User: The target is a PAS domain-containing protein from Pseudomonadota.

Target: MQSFDAISTAALHGMDDAGLDALSYGVIGLDRNGLVVVYNATEAALAGLSRSRVVGGQFFDNIAQCMNNFMVAQRFEDEPELDAVIDFVLTLRMKPTPVKLRLLQTRDVPLRYVLVERDLAGR

Starting nanobody, numbered sequentially: EVQLVESGGGLVQAGGSLRLFCAASGFTVSSYEIAWLRQAPGKRREWVALIESDGTINYADSVKDRFTISRDNAKNTVSLQMNSLKPEDTAIYFCARRLSSRKVLWGQGTQVTVSS

Computed backbone of the complex, before any changes:
Amino acid sequence: MQSFDAISTAALHGMDDAGLDALSYGVIGLDRNGLVVVYNATEAALAGLSRSRVVGGQFFDNIAQCMNNFMVAQRFEDEPELDAVIDFVLTLRMKPTPVKLRLLQTRDVPLRYVLVERDLAGR
Amino acid sequence: EVQLVESGGGLVQAGGSLRLFCAASGFTVSSYEIAWLRQAPGKRREWVALIESDGTINYADSVKDRFTISRDNAKNTVSLQMNSLKPEDTAIYFCARRLSSRKVLWGQGTQVTVSS
């Protein structure tokens, strides 16, 4: 199983849906225009948002506006090679949740990835 | 027409301080996220501090506890107080506002040079 800290964009891109859904952390894959292409089962369950309502939508504009800022969304526009872990507070559905975000983008993979690890004591 | 203009840059010795100013025209700074970014020679532009419309403030780890962002609504400005400056803080500093998910309004930038 590929860990949150160690998984690569190439590994994520090579996984089928079953593999992505088996990961213990959230995986969000965006095309270069910000449309959601990948939204794994772990993120759907923990965020409380259905995959069918999220896929095909504008992620930063319409789904996760709390990330639509210079700390997250703008980095994907500015850094064609990006691998960063940041501490963040999600405010999806008005429920503040501390998370680690891992922002991943490489020039050779067509999708941008946002990985979400929740700080779950006693999970 | 919306515009941002930076000022206050200069040459300073390591350990010194500078205060940068970002003056906005054509919009109200308190209605938007305003950020300070910097671009060092040979590096990509990086954010360093931001203030959201509701007053929430965030800093990049590299400048935390040394830089302070503030907003003056009466003057329609955002400022960046930079203390304990290091040579690695040498960069062109820009203030910025996002216009949409894919467009950013930039100022022209102000040079900060920190000598050892």
């Amino acid at each position: 199983m590929q860990s949150f800290d160690a998984i690569s964009t190439a590994a994520l891109h090579g996984m089928d849906d079953a593999g992505l859904d088996a990961l213990s952390y959230g995986v969000i894959g965006l095309d270069r225009n910000g449309l959601v292409v990948v939204y794994n089962a772990t993120e759907a369950a923990l965020a409380g948002l259905s995959r069918s309502r999220v896929v095909g939508g504008q992620f930063f504009d319409n789904i996760a506006q709390c990330m639509n800022n210079f700390m997250v969304a703008q980095r994907f526009e500015d850094e064609p090679e990006l691998d960063a872990v940041i501490d963040f507070v999600l405010t999806l559905r008005m429920k503040p949740t501390p998370v680690k975000l891992r922002l991943l983008q490489t020039r050779d993979v067509p999708l941008r990835y946002v990985l979400v690890e929740r700080d779950l004591a006693g999970r | 027409e919306v515009q941002l203009v930076e000022s206050g840059g200069g040459l300073v010795q390591a350990g010194g301080s500078l205060r940068l100013f970002c003056a906005a025209s054509g919009f109200t700074v308190s209605s938007y996220e305003i950020a300070w970014l910097r671009q060092a020679p040979g590096k990509r532009r990086e954010w360093v501090a931001l203030i959201e419309s509701d007053g929430t403030i965030n800093y990049a780890d590299s400048v935390k506890d040394r830089f302070t962002i503030s907003r003056d609504n009466a003057k329609n400005t955002v400022s960046l107080q930079m203390n304990s400056l290091k040579p690695e803080d040498t960069a062109i500093y820009f203030c910025a506002r996002r216009l949409s998910s894919r467009k950013v309004l930039w100022g022209q930038g102000t040079q900060v040079t920190v000598s050892s």

Advisor: All structures and binding effects here are computed, not measured.

User: Is the binder mutation N58E neutral for binding?

Advisor: No, it's predicted to be detrimental. Neither version of this CDR2 position gives a reliable pose, so contacts can't explain why.

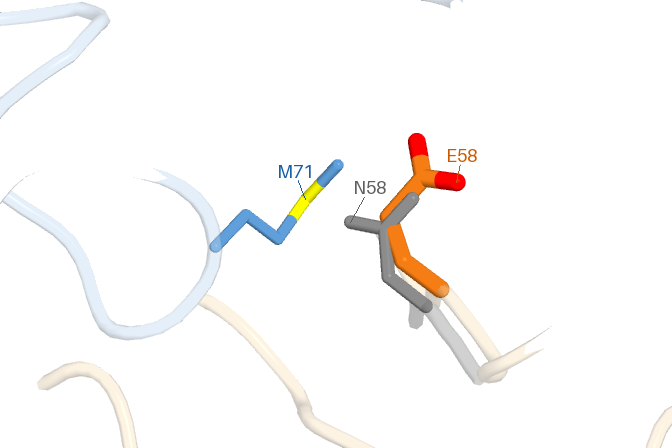
N58E near target M71, with the old side chain gray, the new one orange and target residues blue. Each close-up shows one of several predicted models, with close polar atoms joined by dashes; the text counts only contacts that most of the models share.

User: Any binding penalty from R102N?

Advisor: None predicted, and no bonus either. In CDR3, N102 only grazes target E77. The starting design remains the parent.

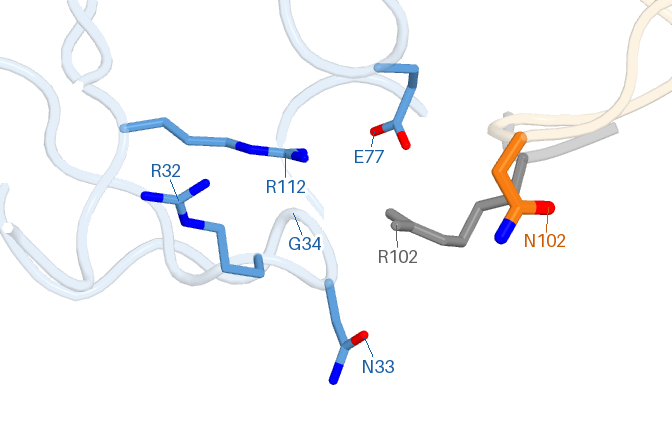
R102N with target R32, N33, E77 and R112.

User: What would you expect from E33Q/A96F/R98L/R102S?

Advisor: Expect weaker binding, likely. These CDR1 and CDR3 mutations leave the binder's placement uncertain, so the cause is unclear.

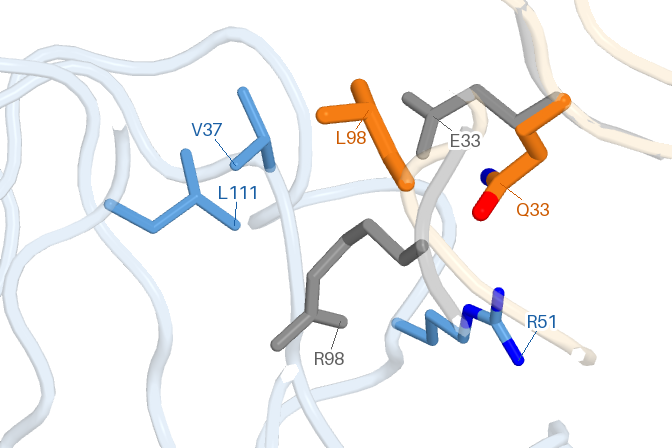
R98L and E33Q near target V37, R51 and L111, with the old binder overlaid on the new pose.

User: Is R102K a neutral change?

Advisor: No, it's predicted to be beneficial, and it becomes the parent. Where the arginine version has no dependable pose, K102 forms a salt bridge with target E77 and a hydrogen bond to the target's R32 backbone, despite the like charge of R112 nearby. Arginine is positive too, so lysine's slimmer tip may matter alongside its charge.

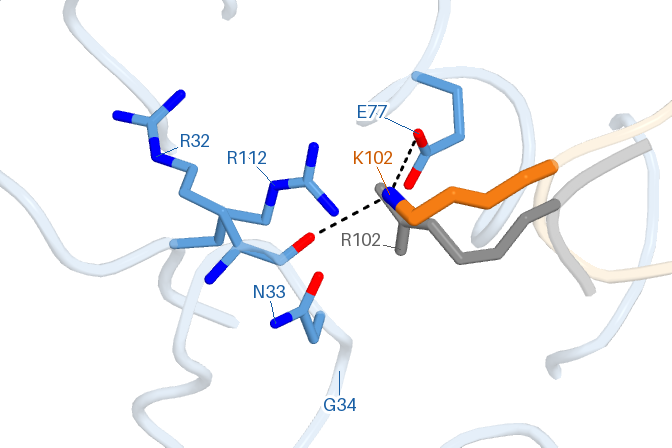
R102K with target R32, E77 and R112.

User: Any penalty from E52M/R98K?

Advisor: None; it's a predicted bonus, and both carry forward. In CDR2, M52 just brushes target N69, as glutamate does. In CDR3, K98 gives up arginine's hydrogen bonds to target N68 but keeps one to Q74 and still lies against N68, N69 and F70.

Elsewhere, binder S101 gains a backbone hydrogen bond to target D61, binder E33 leaves target F70, and binder R44 trades a salt bridge with target E79 for a hydrogen bond to the D78 backbone. Neither mutation can be credited alone.

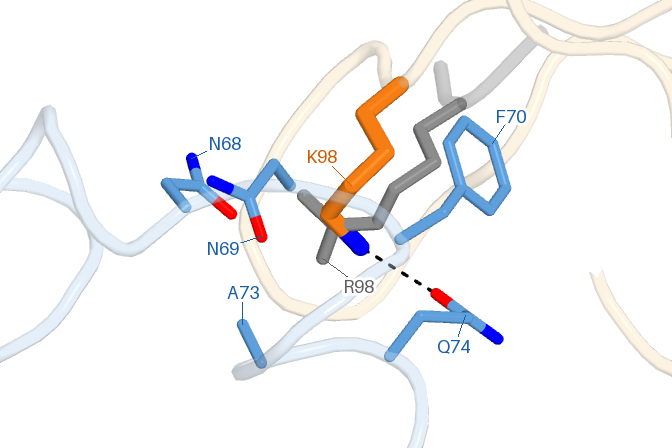
R98K with target N68, N69, F70 and Q74.

User: What should happen with S101L?

Advisor: Expect weaker binding, so the parent stays. Serine hydrogen-bonds to target D61 through both side chain and backbone, whereas leucine rests against target F60. That hydrophobic contact apparently doesn't repay the lost bonds in this parent.

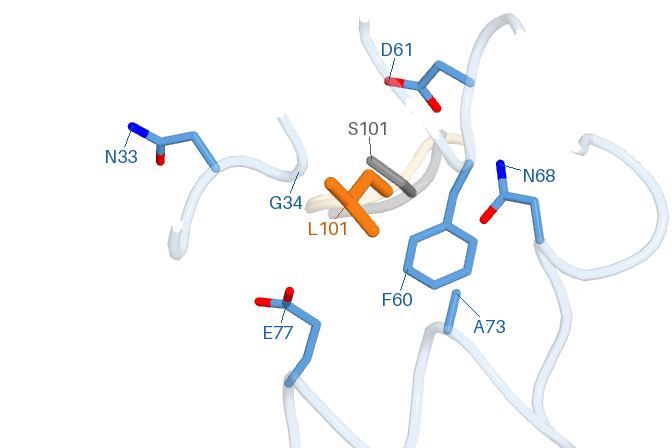
S101L with target F60 and D61.

User: Is K98P/S100F neutral?

Advisor: No, it's predicted to be highly detrimental. The parent's K98 engages target N68, N69, F70 and Q74, while its S100 skims the surface; the mutant has no credible pose. Proline may remove those contacts and distort CDR3, though phenylalanine's bulk could also contribute.

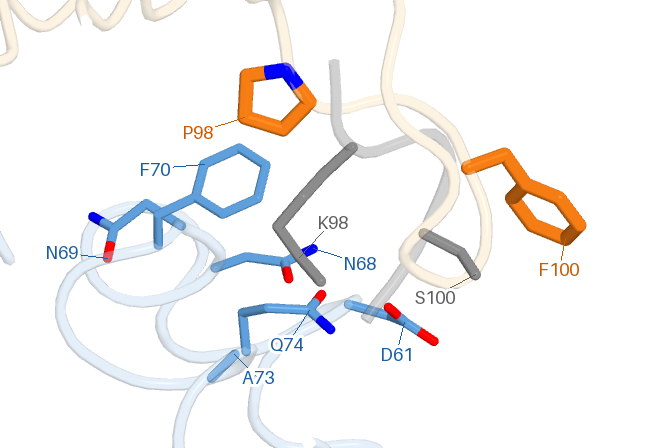
K98P/S100F with target D61, N68, F70 and Q74.

User: Any binding penalty from E33T/N58F/S101L?

Advisor: None; it's a large predicted bonus, giving a new parent. T33 keeps CDR1's contact with target N69 while shedding a charge. F58 extends asparagine's contact with target M71 to F88 and V89, a hydrophobic patch suited to an aromatic ring. Binder M52 now meets target C66 and F88, and binder T56 meets target V89.

L101 loses serine's side-chain bond to target D61 but this time keeps the backbone bond, and it nestles against target N33, F60, A73 and E77. Since S101L alone fares worse, its fit seems to depend on the accompanying mutations.

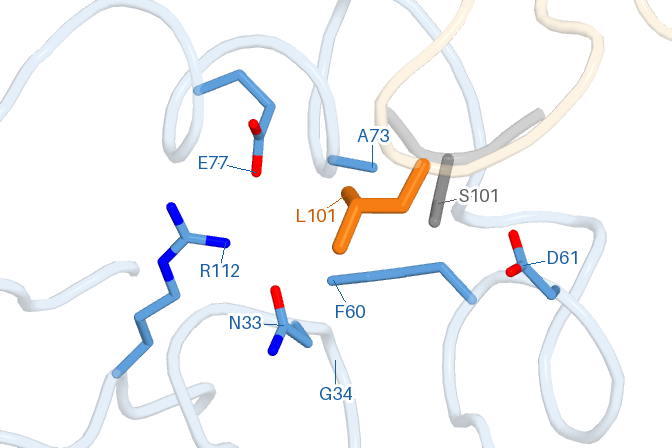
S101L with target N33, F60, D61, A73 and E77.

User: What would you expect from L99I?

Advisor: Expect roughly unchanged binding. Neither side chain makes lasting contact with the target from this CDR3 position, and the parent keeps leucine.

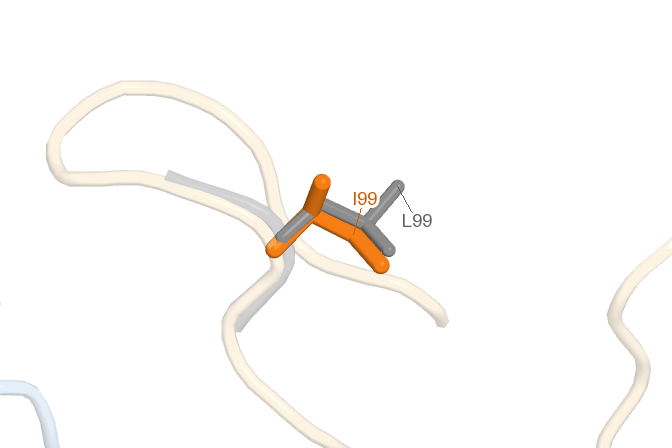
L99I, with no target residue close enough to draw.

User: Is S53G/D54S/T56I/R97Y neutral?

Advisor: No, it's computed to be beneficial, and all four carry forward. I56 stays on target V89, plausibly a better hydrophobic match than threonine. Binder position 53 still makes no steady contact, 54 still grazes target T91, and Y97 now brushes target F70. Binder K98 and K102 add packing against target Q74 and E77, respectively. The round doesn't isolate any one mutation.

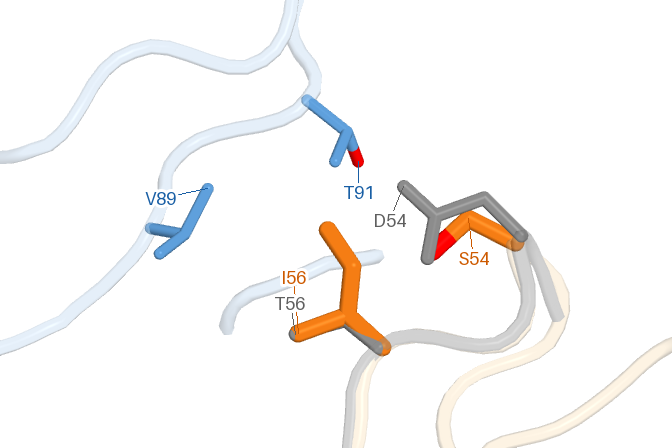
T56I and D54S with target V89 and T91.

User: Any penalty from L50V/M52F/S54H/F58W?

Advisor: Yes, a heavy predicted penalty. The parent's M52 and F58 together cover target C66, M71, F88 and V89, with its L50 and S54 in only faint contact. The mutant can't be placed reliably, perhaps because the larger rings overcrowd CDR2.

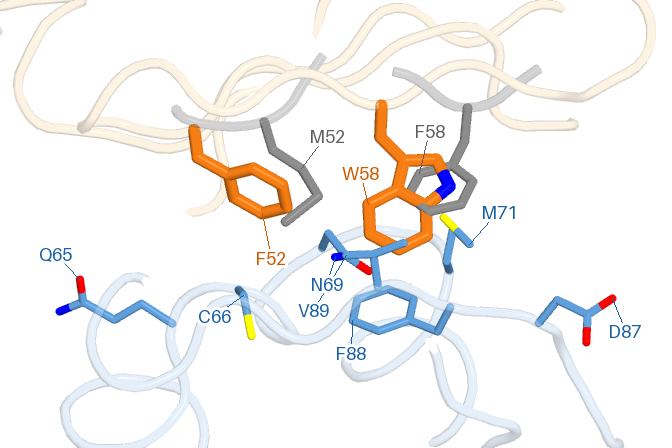
F58W and M52F with target C66, M71, F88 and V89.

User: What if L50F/S54A/Y97N/V104F were applied?

Advisor: Expect much weaker binding. F50 settles against target N69 and M71, A54 against target T91, and F104 reaches target Q74 as well as F70. However, binder T33 loses target N69, binder F58 loses target V89, and binder positions 96 and 97 lose target F70. The added bulk may displace contacts worth more than those it makes.

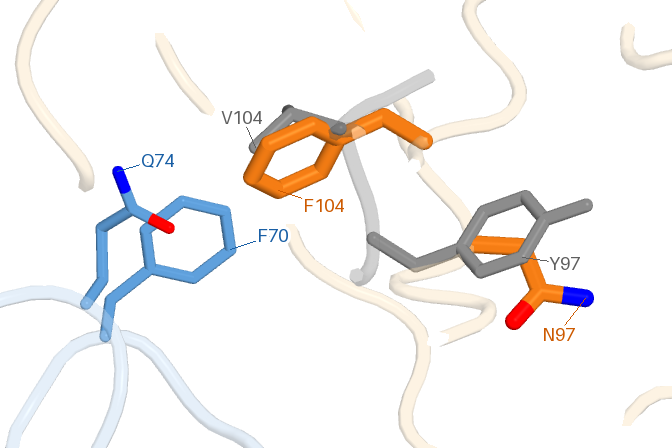
V104F and Y97N with target F70 and Q74.

User: Is T33E/K98R/L101S neutral for binding?

Advisor: No, it's predicted to be strongly detrimental. These reversions add hydrogen bonds: E33 to target N69, R98 to target N68, and S101 to target D61. But leucine's packing against target N33, F60, A73 and E77 disappears, and binder M52 loses target F88. The extra polar bonds seem a poor substitute, possibly because burying polar groups means stripping away their water.

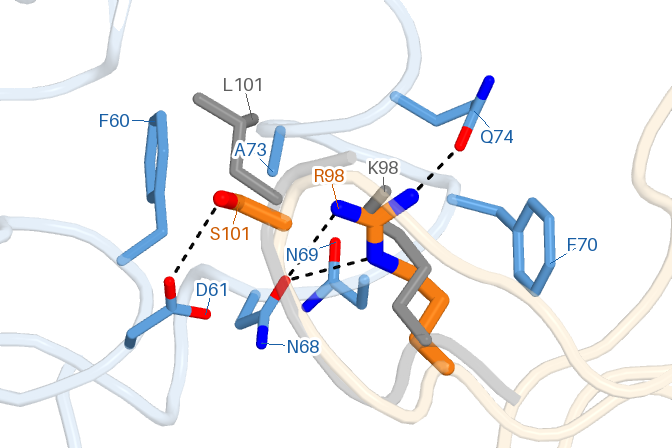
K98R and L101S with target F60, D61, N68 and Q74.

User: Any binding penalty from L50G/I56L/F58Y?

Advisor: Yes, a large one in the predictions. L56 still touches target V89, while Y58 keeps target M71 and F88 but swaps packing on V89 for a hydrogen bond to its backbone. G50 loses a faint contact with target M71. These modest shifts don't readily explain the drop, though glycine might loosen CDR2.

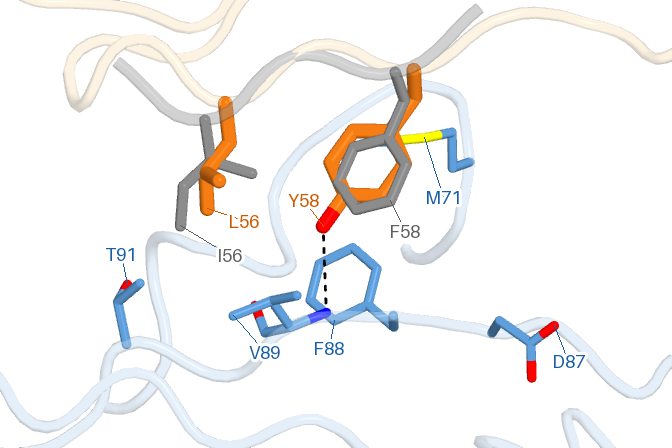
F58Y and I56L with target M71, F88 and V89.

User: What would you expect from I56W/K98Y?

Advisor: Expect far weaker binding, likely. W56 keeps target V89 and adds P96, and Y98 retains lysine's partners except target A73. Binder K102 moves away from target R112 but loses its bond to the R32 backbone, suggesting that the larger rings shift CDR3's seating.

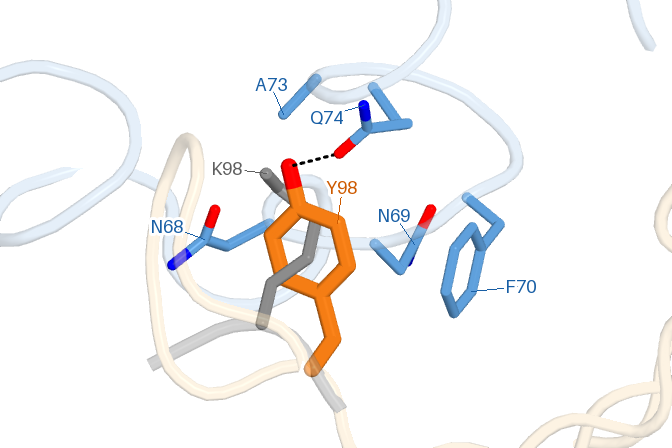
K98Y with target N68, F70, A73 and Q74.

User: Is M52T/L99Y/S100Y/K102W a neutral change?

Advisor: No, it's predicted to be very detrimental. The shorter T52 loses target C66 and F88, and both tyrosines remain peripheral. W102 lies against target N33 and E77, without lysine's salt bridge or hydrogen bond, and binder L101 loses target N33 and A73. Losses in both loops probably contribute.

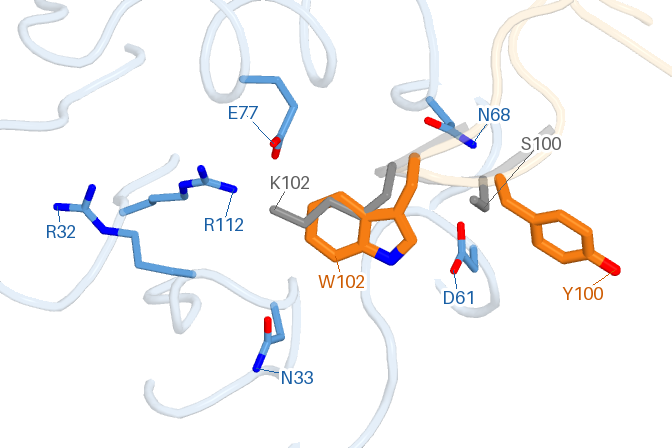
K102W and S100Y with target R32, N33, D61 and E77.

User: Which design is best overall?

Advisor: The parent from the S53G/D54S/T56I/R97Y round, which also carries E33T/E52M/N58F/R98K/S101L/R102K. It is predicted to bind far better than the start, with a confidently modelled interface.

Final design: EVQLVESGGGLVQAGGSLRLFCAASGFTVSSYTIAWLRQAPGKRREWVALIMGSGIIFYADSVKDRFTISRDNAKNTVSLQMNSLKPEDTAIYFCAYKLSLKKVLWGQGTQVTVSS

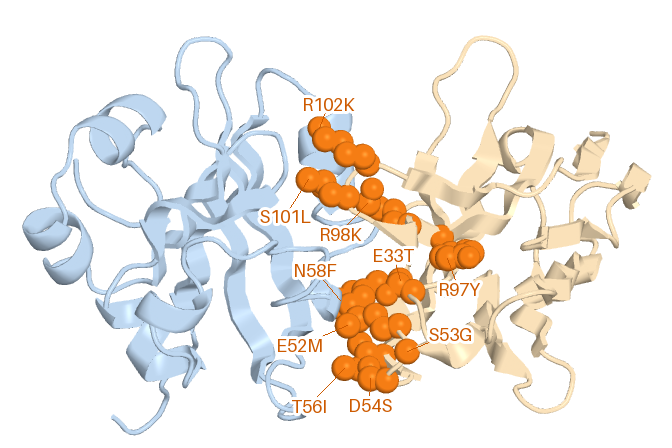
The final complex, with the target pale blue, the binder pale orange and side chains that differ from the start as orange spheres.

User: What does this target want from a binder?

Advisor: The predictions favor hydrophobic cover with a few well-placed polar bonds. Binder A35, L37, W47, A96, V104 and W106 surround target F70. In CDR2, flexible M52, branched I56 and aromatic F58 cover target C66, M71, F88 and V89, while CDR1 offers small, uncharged T33 to target N69.

In CDR3, they favor K98 lying along target N68 to F70 and bonding to Q74, and K102 pairing with target E77 and the R32 backbone. R102K is the only gain shown in isolation. L101 fits in company with T33 and F58, where it packs broadly and keeps its backbone bond to target D61.

They disfavor combinations that add bulkier rings to these established contacts, trade packing for polar bonds, or put proline at binder position 98 or glycine at 50. Those mutations come in groups, so the blame for each remains uncertain.